The target is a sulphur oxidation protein SoxZ domain-containing protein from Alphaproteobacteria.

Target sequence: MSTPRIRLPESASEGEEIEIRTLLTHPMITGVSSDDPRDMLTRFEARMNGETVFAYDFANGSAANPTFIFFVRAAAPGEFSFTWTHEDGQSVSAEESVRIS

Starting antibody Fv, numbered sequentially along each chain: VH: DVQLQESGPSLVKPSQTLSLTCSVTGDSVASNVWSWIRKFPGNRLEYMGYVTPSGSTKYNPSLKSRISITRDTSKNQYYLDLNSVTTEDTATYYCANHPLDYWGQGTLVTVSA VL: DIVLTQSPATLSVTPGNSVSLSCRASQSLDGFLHWYQQKSHESPRLLIKYASMLASGIPSRFSGSGSGTDFTLSINSVETEDFGMYFCQQSFQQPLTFGGGTKLEIK

In silico complex, binder last:
Amino acid sequence: MSTPRIRLPESASEGEEIEIRTLLTHPMITGVSSDDPRDMLTRFEARMNGETVFAYDFANGSAANPTFIFFVRAAAPGEFSFTWTHEDGQSVSAEESVRIS
Amino acid sequence: DVQLQESGPSLVKPSQTLSLTCSVTGDSVASNVWSWIRKFPGNRLEYMGYVTPSGSTKYNPSLKSRISITRDTSKNQYYLDLNSVTTEDTATYYCANHPLDYWGQGTLVTVSA
Amino acid sequence: DIVLTQSPATLSVTPGNSVSLSCRASQSLDGFLHWYQQKSHESPRLLIKYASMLASGIPSRFSGSGSGTDFTLSINSVETEDFGMYFCQQSFQQPLTFGGGTKLEIK
């Protein structure tokens, strides 16, 4: 199981555009050119306060250890969730909070 | 491929405003985040700040209110203005994309009387 | 601000030998550490992102390792084109900061 790493500010003003950086260590093995079993993610999704604010659908050409940098306009209560979904239906998640003023 | 090129004066007098242009090809200034970085004599690099597609900016606090980063999306350019310069602002200035994986070639700006 | 301390300041090496360059952070970076090469009269070139991921187009003789506060850039079998300055850079916290650099020079 991979460990997600997420960086975002501790606090922000309402409506402030904040930077979010994510990294998930994951091999992204297609199984085409190696003996290793196929092991691919299909989707990354970031939600703020329950609403999707960024999403990415992976493809066979996607590189290992996917990273994202994106910006979100912060809004209270400032609760974030990040989900990477595997082809087998399992997922890895992380949650973060930003104090909104 | 994204290419960035800095332009502007190579000599600025103390107390004046240092103004530089970054011309971008292969990507849209309007749609991405763009940065300025400088390298002082003695190889110290300083991240100066960025501008986002919405026009929001974030600046290094060390530059306080002296820095302004703006854009002209019709020309696919973005700009650095640094007010009230001193000789300590002598540096090579680079424009770059926000992840800092594409850099311009850099332009040396000397602040001297 | 997060301070990145690079050591040694200068490293002399005979081409063909391998070297390791150190970057130590004033606080844990959670792997948000990147390495750049800068040769004379050139702009910085990204080598390693996120501590250990080789950037596009970079030869496999370069590698990165480390976590937390201690990071290492390794160059396997140094080539003459590798001489120059090497900087680490953190993206964990604003403002983004760079290390003071290590000069790699011919012995």

All structures and binding effects described here are computed predictions, not measurements.

The first variant makes two light-chain changes, Y50F and L96F. Light Tyr50 rests against target Leu23 and Thr67, while light Leu96 only grazes target Arg21. The pair is predicted to weaken binding greatly, so the starting design remains the incumbent, the best design so far. No reliable pose emerges, and the cost could come from the lost hydroxyl, the added bulk at position 96, or both.

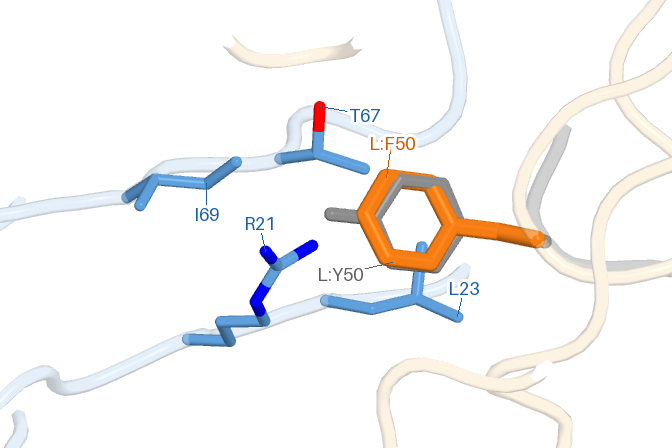
Light Y50F is overlaid on the earlier pose near target Arg21, Leu23, Thr67 and Ile69, with the old side chain gray, the new one orange and target residues blue. Only one of the repeated predictions is pictured each time, with dashes for its possible hydrogen bonds; the text goes by what most predictions agree on, which may be fewer bonds.

Light F92Y adds a hydroxyl to a CDR-L3 ring that lies against target Arg7. This variant ranks better and becomes the incumbent. Tyr92 keeps the packing and hydrogen-bonds to Arg7 through its backbone. A ring with a polar tip may suit this charged neighbor better than a purely hydrophobic one.

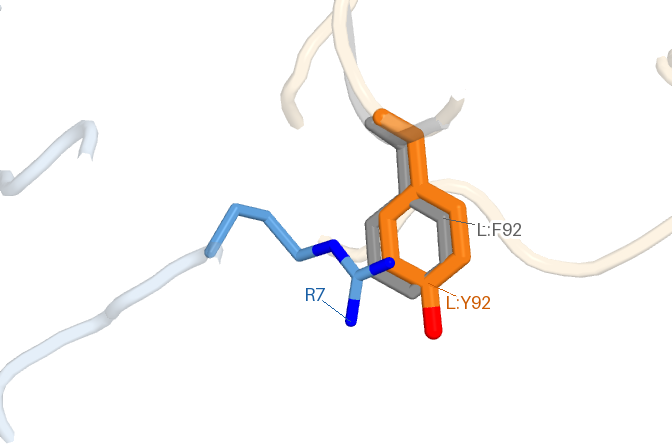
Light F92Y is shown beside target Arg7.

Heavy H98N comes together with light Y92R. Heavy His98 hydrogen-bonds to target Glu19 and touches Phe71, and light Tyr92 holds target Arg7. Affinity is expected to fall sharply, and both changes are dropped. The complex cannot be modelled with confidence. Repulsion between light Arg92 and target Arg7 is plausible, but so is a failure of the shorter asparagine to reach its partners.

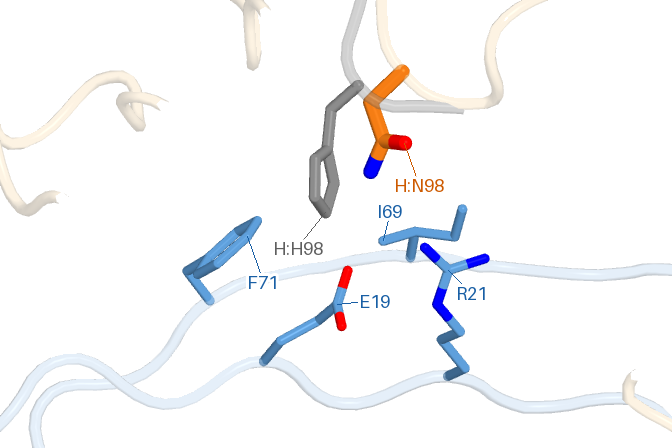
Heavy H98N is overlaid on the earlier pose near target Glu19, Arg21, Ile69 and Phe71.

Heavy Y50R replaces a CDR-H2 tyrosine that leans on target Phe71. It ranks far worse than the incumbent. There is no dependable pose to inspect, but a flexible, charged side chain is probably a poor substitute for one ring meeting another.

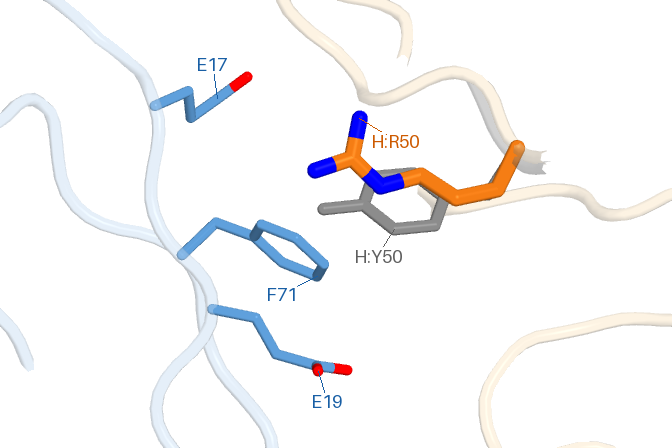
Heavy Y50R is overlaid on the earlier pose near target Glu17, Glu19 and Phe71.

The next variant combines heavy Y50H and S56R, altering the same Phe71 contact and a serine that hydrogen-bonds to target Glu17. Together they are predicted to impair binding severely, and neither is kept. The binding mode is uncertain. Histidine may cover Phe71 less well, and arginine, although opposite in charge to Glu17, may be too long for the site or too near target Arg73.

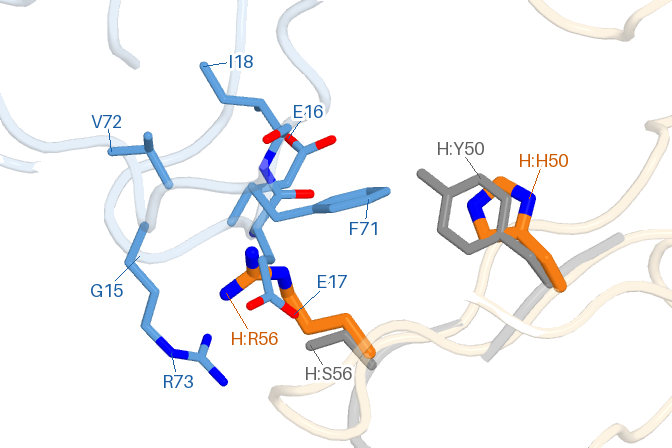
Heavy Y50H and S56R are overlaid on the earlier pose near target Glu16, Glu17, Phe71 and Arg73.

Heavy V33T is paired with light A55E. Heavy Val33 touches target Phe71, whereas light Ala55 has no lasting contact with the target. The combination is expected to enhance affinity, and both changes enter the incumbent. Thr33, similar in shape to valine, still meets Phe71, and Glu55 finds no steady partner. These contacts do not explain the gain, and neither change can be credited alone.

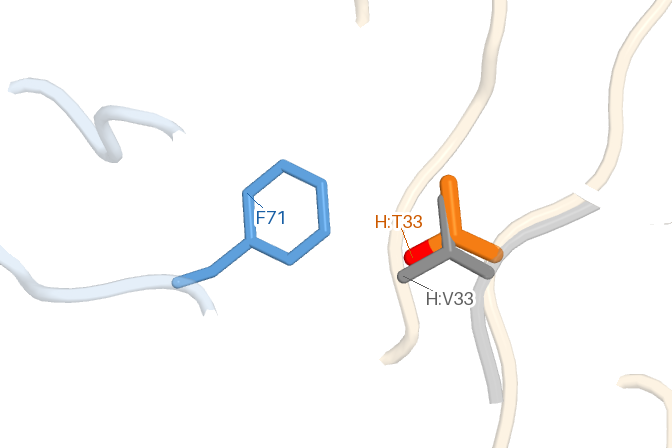
Heavy V33T is shown beside target Phe71.

Heavy P99A removes a CDR-H3 proline that sits against target Ile69. The change is predicted to strengthen binding and is carried forward. Ala99 only brushes Ile69, but light Gln94 gains a hydrogen bond to target Glu19. Releasing proline's backbone constraint may let the interface settle in a way that outweighs the lost packing.

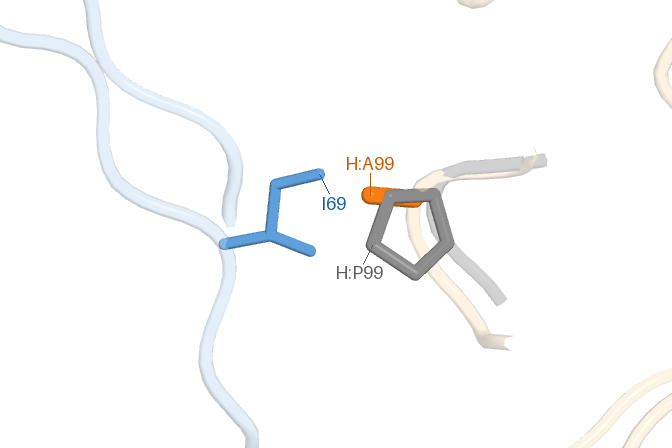
Heavy P99A is shown beside target Ile69.

Light Y50I puts a branched aliphatic side chain in place of the ring covering target Leu23 and Thr67. The result ranks far below the incumbent. Ile50 touches target Arg5 and Leu23 but gives up Thr67. Although light Met53 also reaches Leu23, light Asp30 loses its packing and backbone hydrogen bond with Arg5, and light Tyr92 loses a hydrogen bond to target Arg7. The tyrosine at position 50 seems to help seat the other light-chain loops.

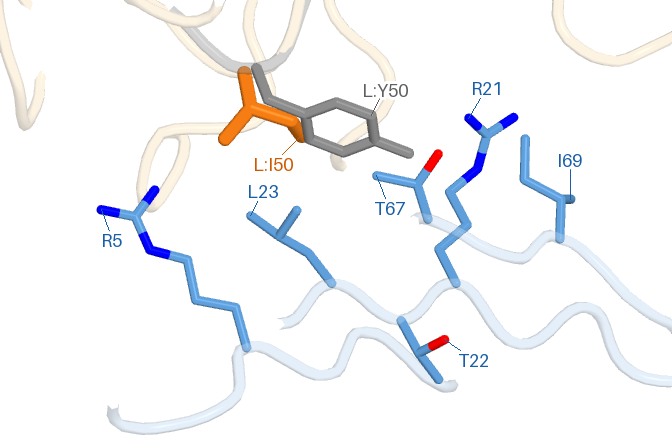
Light Y50I is shown among target Arg5, Leu23, Thr67 and Ile69.

Light Y92L replaces a tyrosine that, in the incumbent, lies along target Arg7 and hydrogen-bonds to it through both backbone and side chain. This is expected to reduce affinity greatly, so tyrosine stays. Leu92 retains packing and the backbone bond, but the side-chain bond disappears, as does the link from light Gln94 to target Glu19. Since tyrosine also outranks phenylalanine, its hydroxyl probably matters.

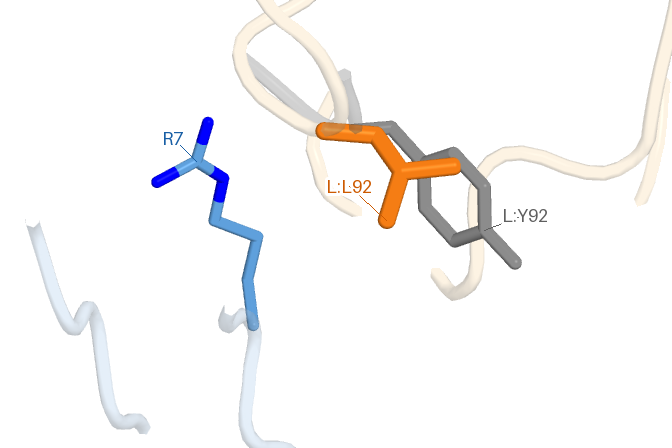
Light Y92L is shown beside target Arg7.

Light F32M and Y50F are tried together. Phe32 contacts target Arg5 and Arg7, and Tyr50 contacts target Leu23 and Thr67. The variant ranks much worse and is discarded, with no trustworthy pose to interpret. Both variants containing light Y50F fare badly, which casts suspicion on removing that hydroxyl, but neither isolates the change.

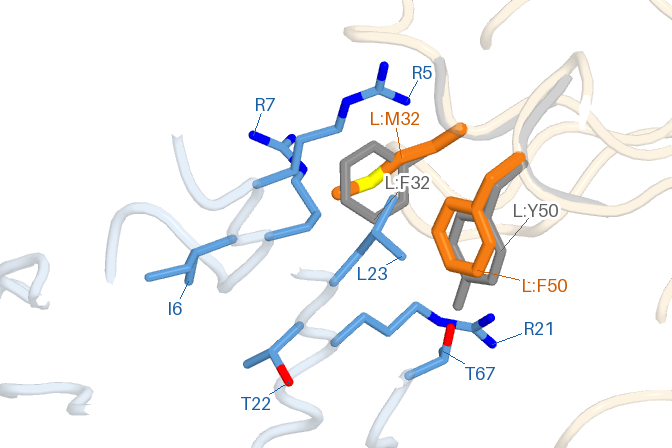
Light F32M and Y50F are shown with target Arg5, Arg7, Arg21, Leu23 and Thr67.

Heavy H98M exchanges the histidine that hydrogen-bonds to target Glu19 and lies against both it and Phe71. Predicted binding is about the same, and the incumbent keeps histidine. Met98 preserves both packing contacts without the hydrogen bond, while light Met53 picks up target Leu23. Filling this space may matter more than the polar bond, or the added contact may compensate.

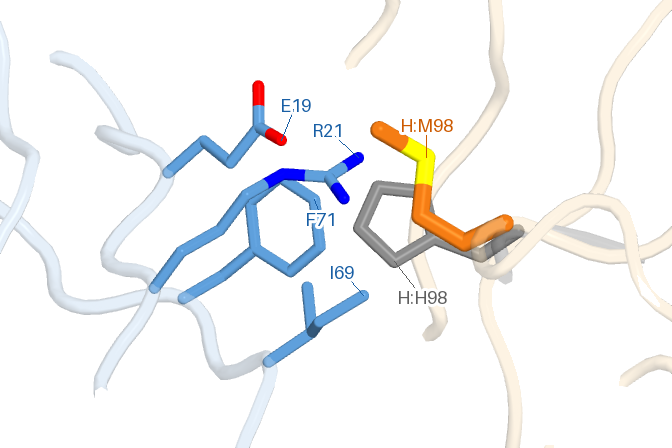
Heavy H98M is shown with target Glu19, Arg21, Ile69 and Phe71.

Heavy K58P alters a lysine that makes only glancing contact with target Glu16. Binding is predicted to weaken greatly, and the lysine stays. No convincing pose is found. So slight a contact hardly explains the loss; more likely proline, which is rigid and lacks a backbone NH, distorts the strand supporting CDR-H2.

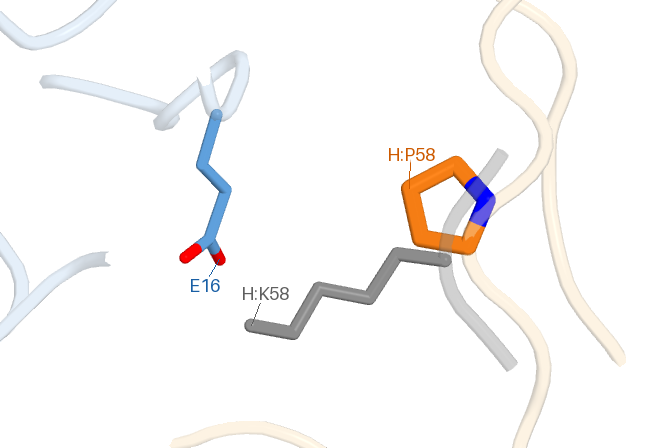
Heavy K58P is shown beside target Glu16.

Light F32L swaps the ring lying against target Arg5 and Arg7 for a smaller hydrophobic group. It ranks far worse than the incumbent and yields no reliable complex. Hydrophobicity alone appears insufficient, perhaps because arginines favor the flat face of an aromatic ring.

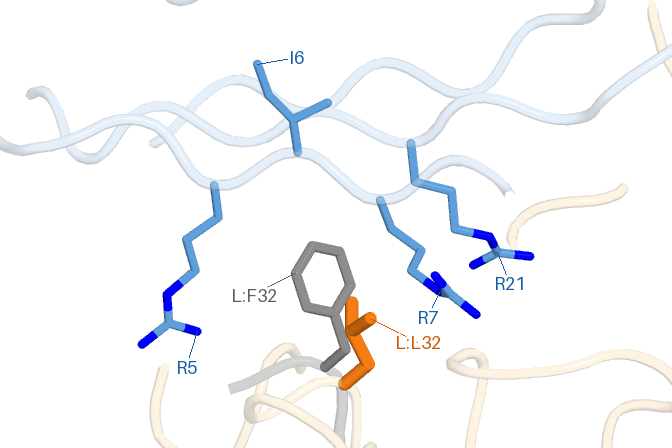
Light F32L is shown with target Arg5, Ile6, Arg7 and Arg21.

Light G31L adds a side chain where glycine scarcely reaches target Arg5. This change is predicted to improve binding and joins the incumbent. Leu31 nestles against target Arg5 and Leu23, while light Asp30 trades its backbone hydrogen bond to Arg5 for a salt bridge. The leucine probably fills unused space beside Leu23 and the aliphatic stem of Arg5.

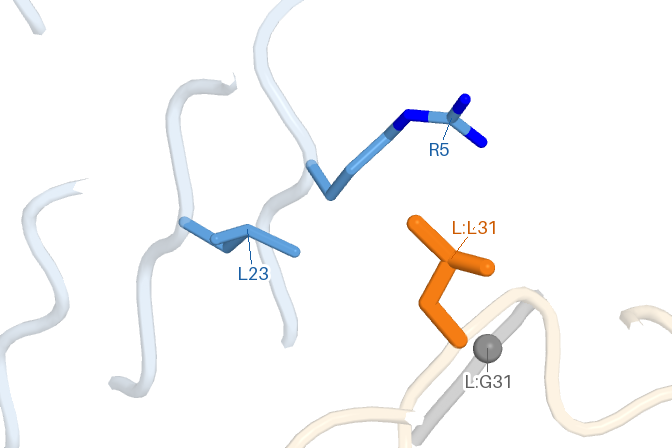
Light G31L is shown with target Arg5 and Leu23.

Light F32R puts a positive charge in place of the ring that meets target Arg5 and Arg7. A large reduction in affinity is expected, and phenylalanine is retained. The pose is unresolved. Charge repulsion may contribute, but the similar result with leucine points to loss of the ring as a shared cause.

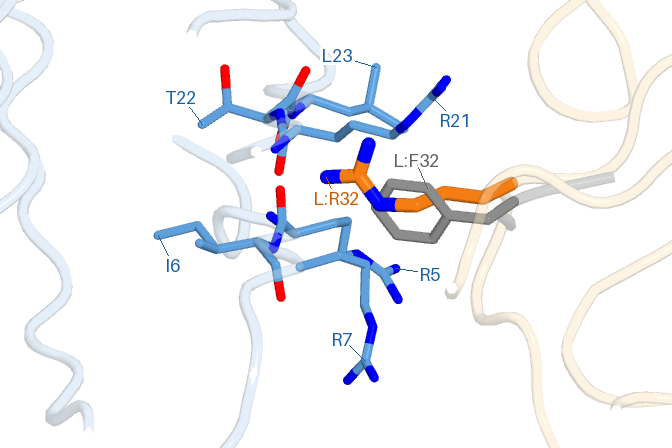
Light F32R is overlaid on the earlier pose near target Arg5, Arg7, Arg21 and Leu23.

Heavy T52Y enlarges a threonine that hydrogen-bonds to target Glu17 and touches both it and Phe71. The variant is predicted to impair binding severely and is set aside. Tyr52 still touches both residues, now bonding to the backbone of Glu17, but heavy Tyr50 loses its packing with Phe71 and heavy Ser56 its packing with Glu17. The large ring seems to crowd out its neighbors.

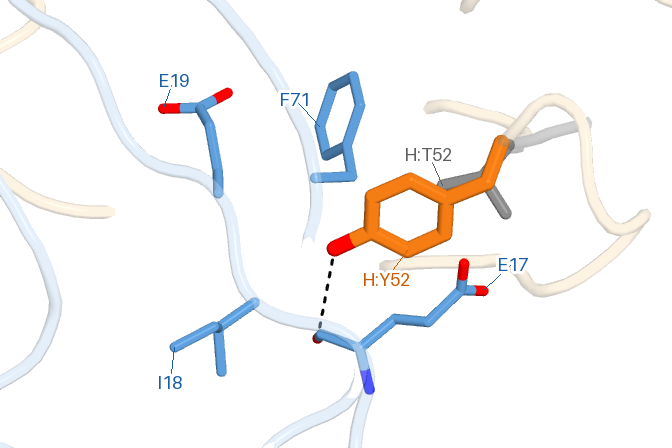
Heavy T52Y is shown with target Glu17, Ile18, Glu19 and Phe71.

The best design overall carries heavy V33T and P99A with light G31L, A55E and F92Y. It ranks far better than the start, and its interface is predicted with confidence.

Final sequence: VH: DVQLQESGPSLVKPSQTLSLTCSVTGDSVASNTWSWIRKFPGNRLEYMGYVTPSGSTKYNPSLKSRISITRDTSKNQYYLDLNSVTTEDTATYYCANHALDYWGQGTLVTVSA VL: DIVLTQSPATLSVTPGNSVSLSCRASQSLDLFLHWYQQKSHESPRLLIKYASMLESGIPSRFSGSGSGTDFTLSINSVETEDFGMYFCQQSYQQPLTFGGGTKLEIK

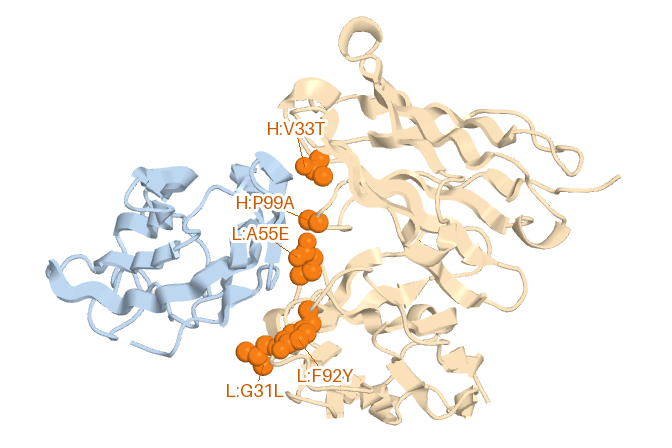
The final complex shows the target in pale blue and the binder in pale orange, with side chains that differ from the start as orange spheres.

Against this target, the predictions favor a light chain that meets target Arg5 and Arg7 with aromatic rings and a negative charge: Phe32, Tyr92 and Asp30. They also favor a hydrophobic side chain such as leucine at light position 31, spanning target Arg5 and Leu23, and tyrosine at light position 50 over target Leu23 and Thr67.

On the heavy chain, they favor Tyr50 and a compact residue at position 33 against target Phe71, with the small hydroxyl-bearing Thr52, Ser54 and Ser56 bonding to target Glu17 and the two serines also to Arg73. Heavy position 98 accepts histidine or methionine against target Glu19 and Phe71. Alanine is preferred to proline at heavy position 99, and comes with a bond from light Gln94 to Glu19.

The predictions argue against giving up the rings at light positions 32, 50 and 92 or heavy position 50, against bulk at heavy position 52, and against proline at heavy position 58. Every variant that introduces arginine also ranks far worse, although some carry a second change that may share the blame.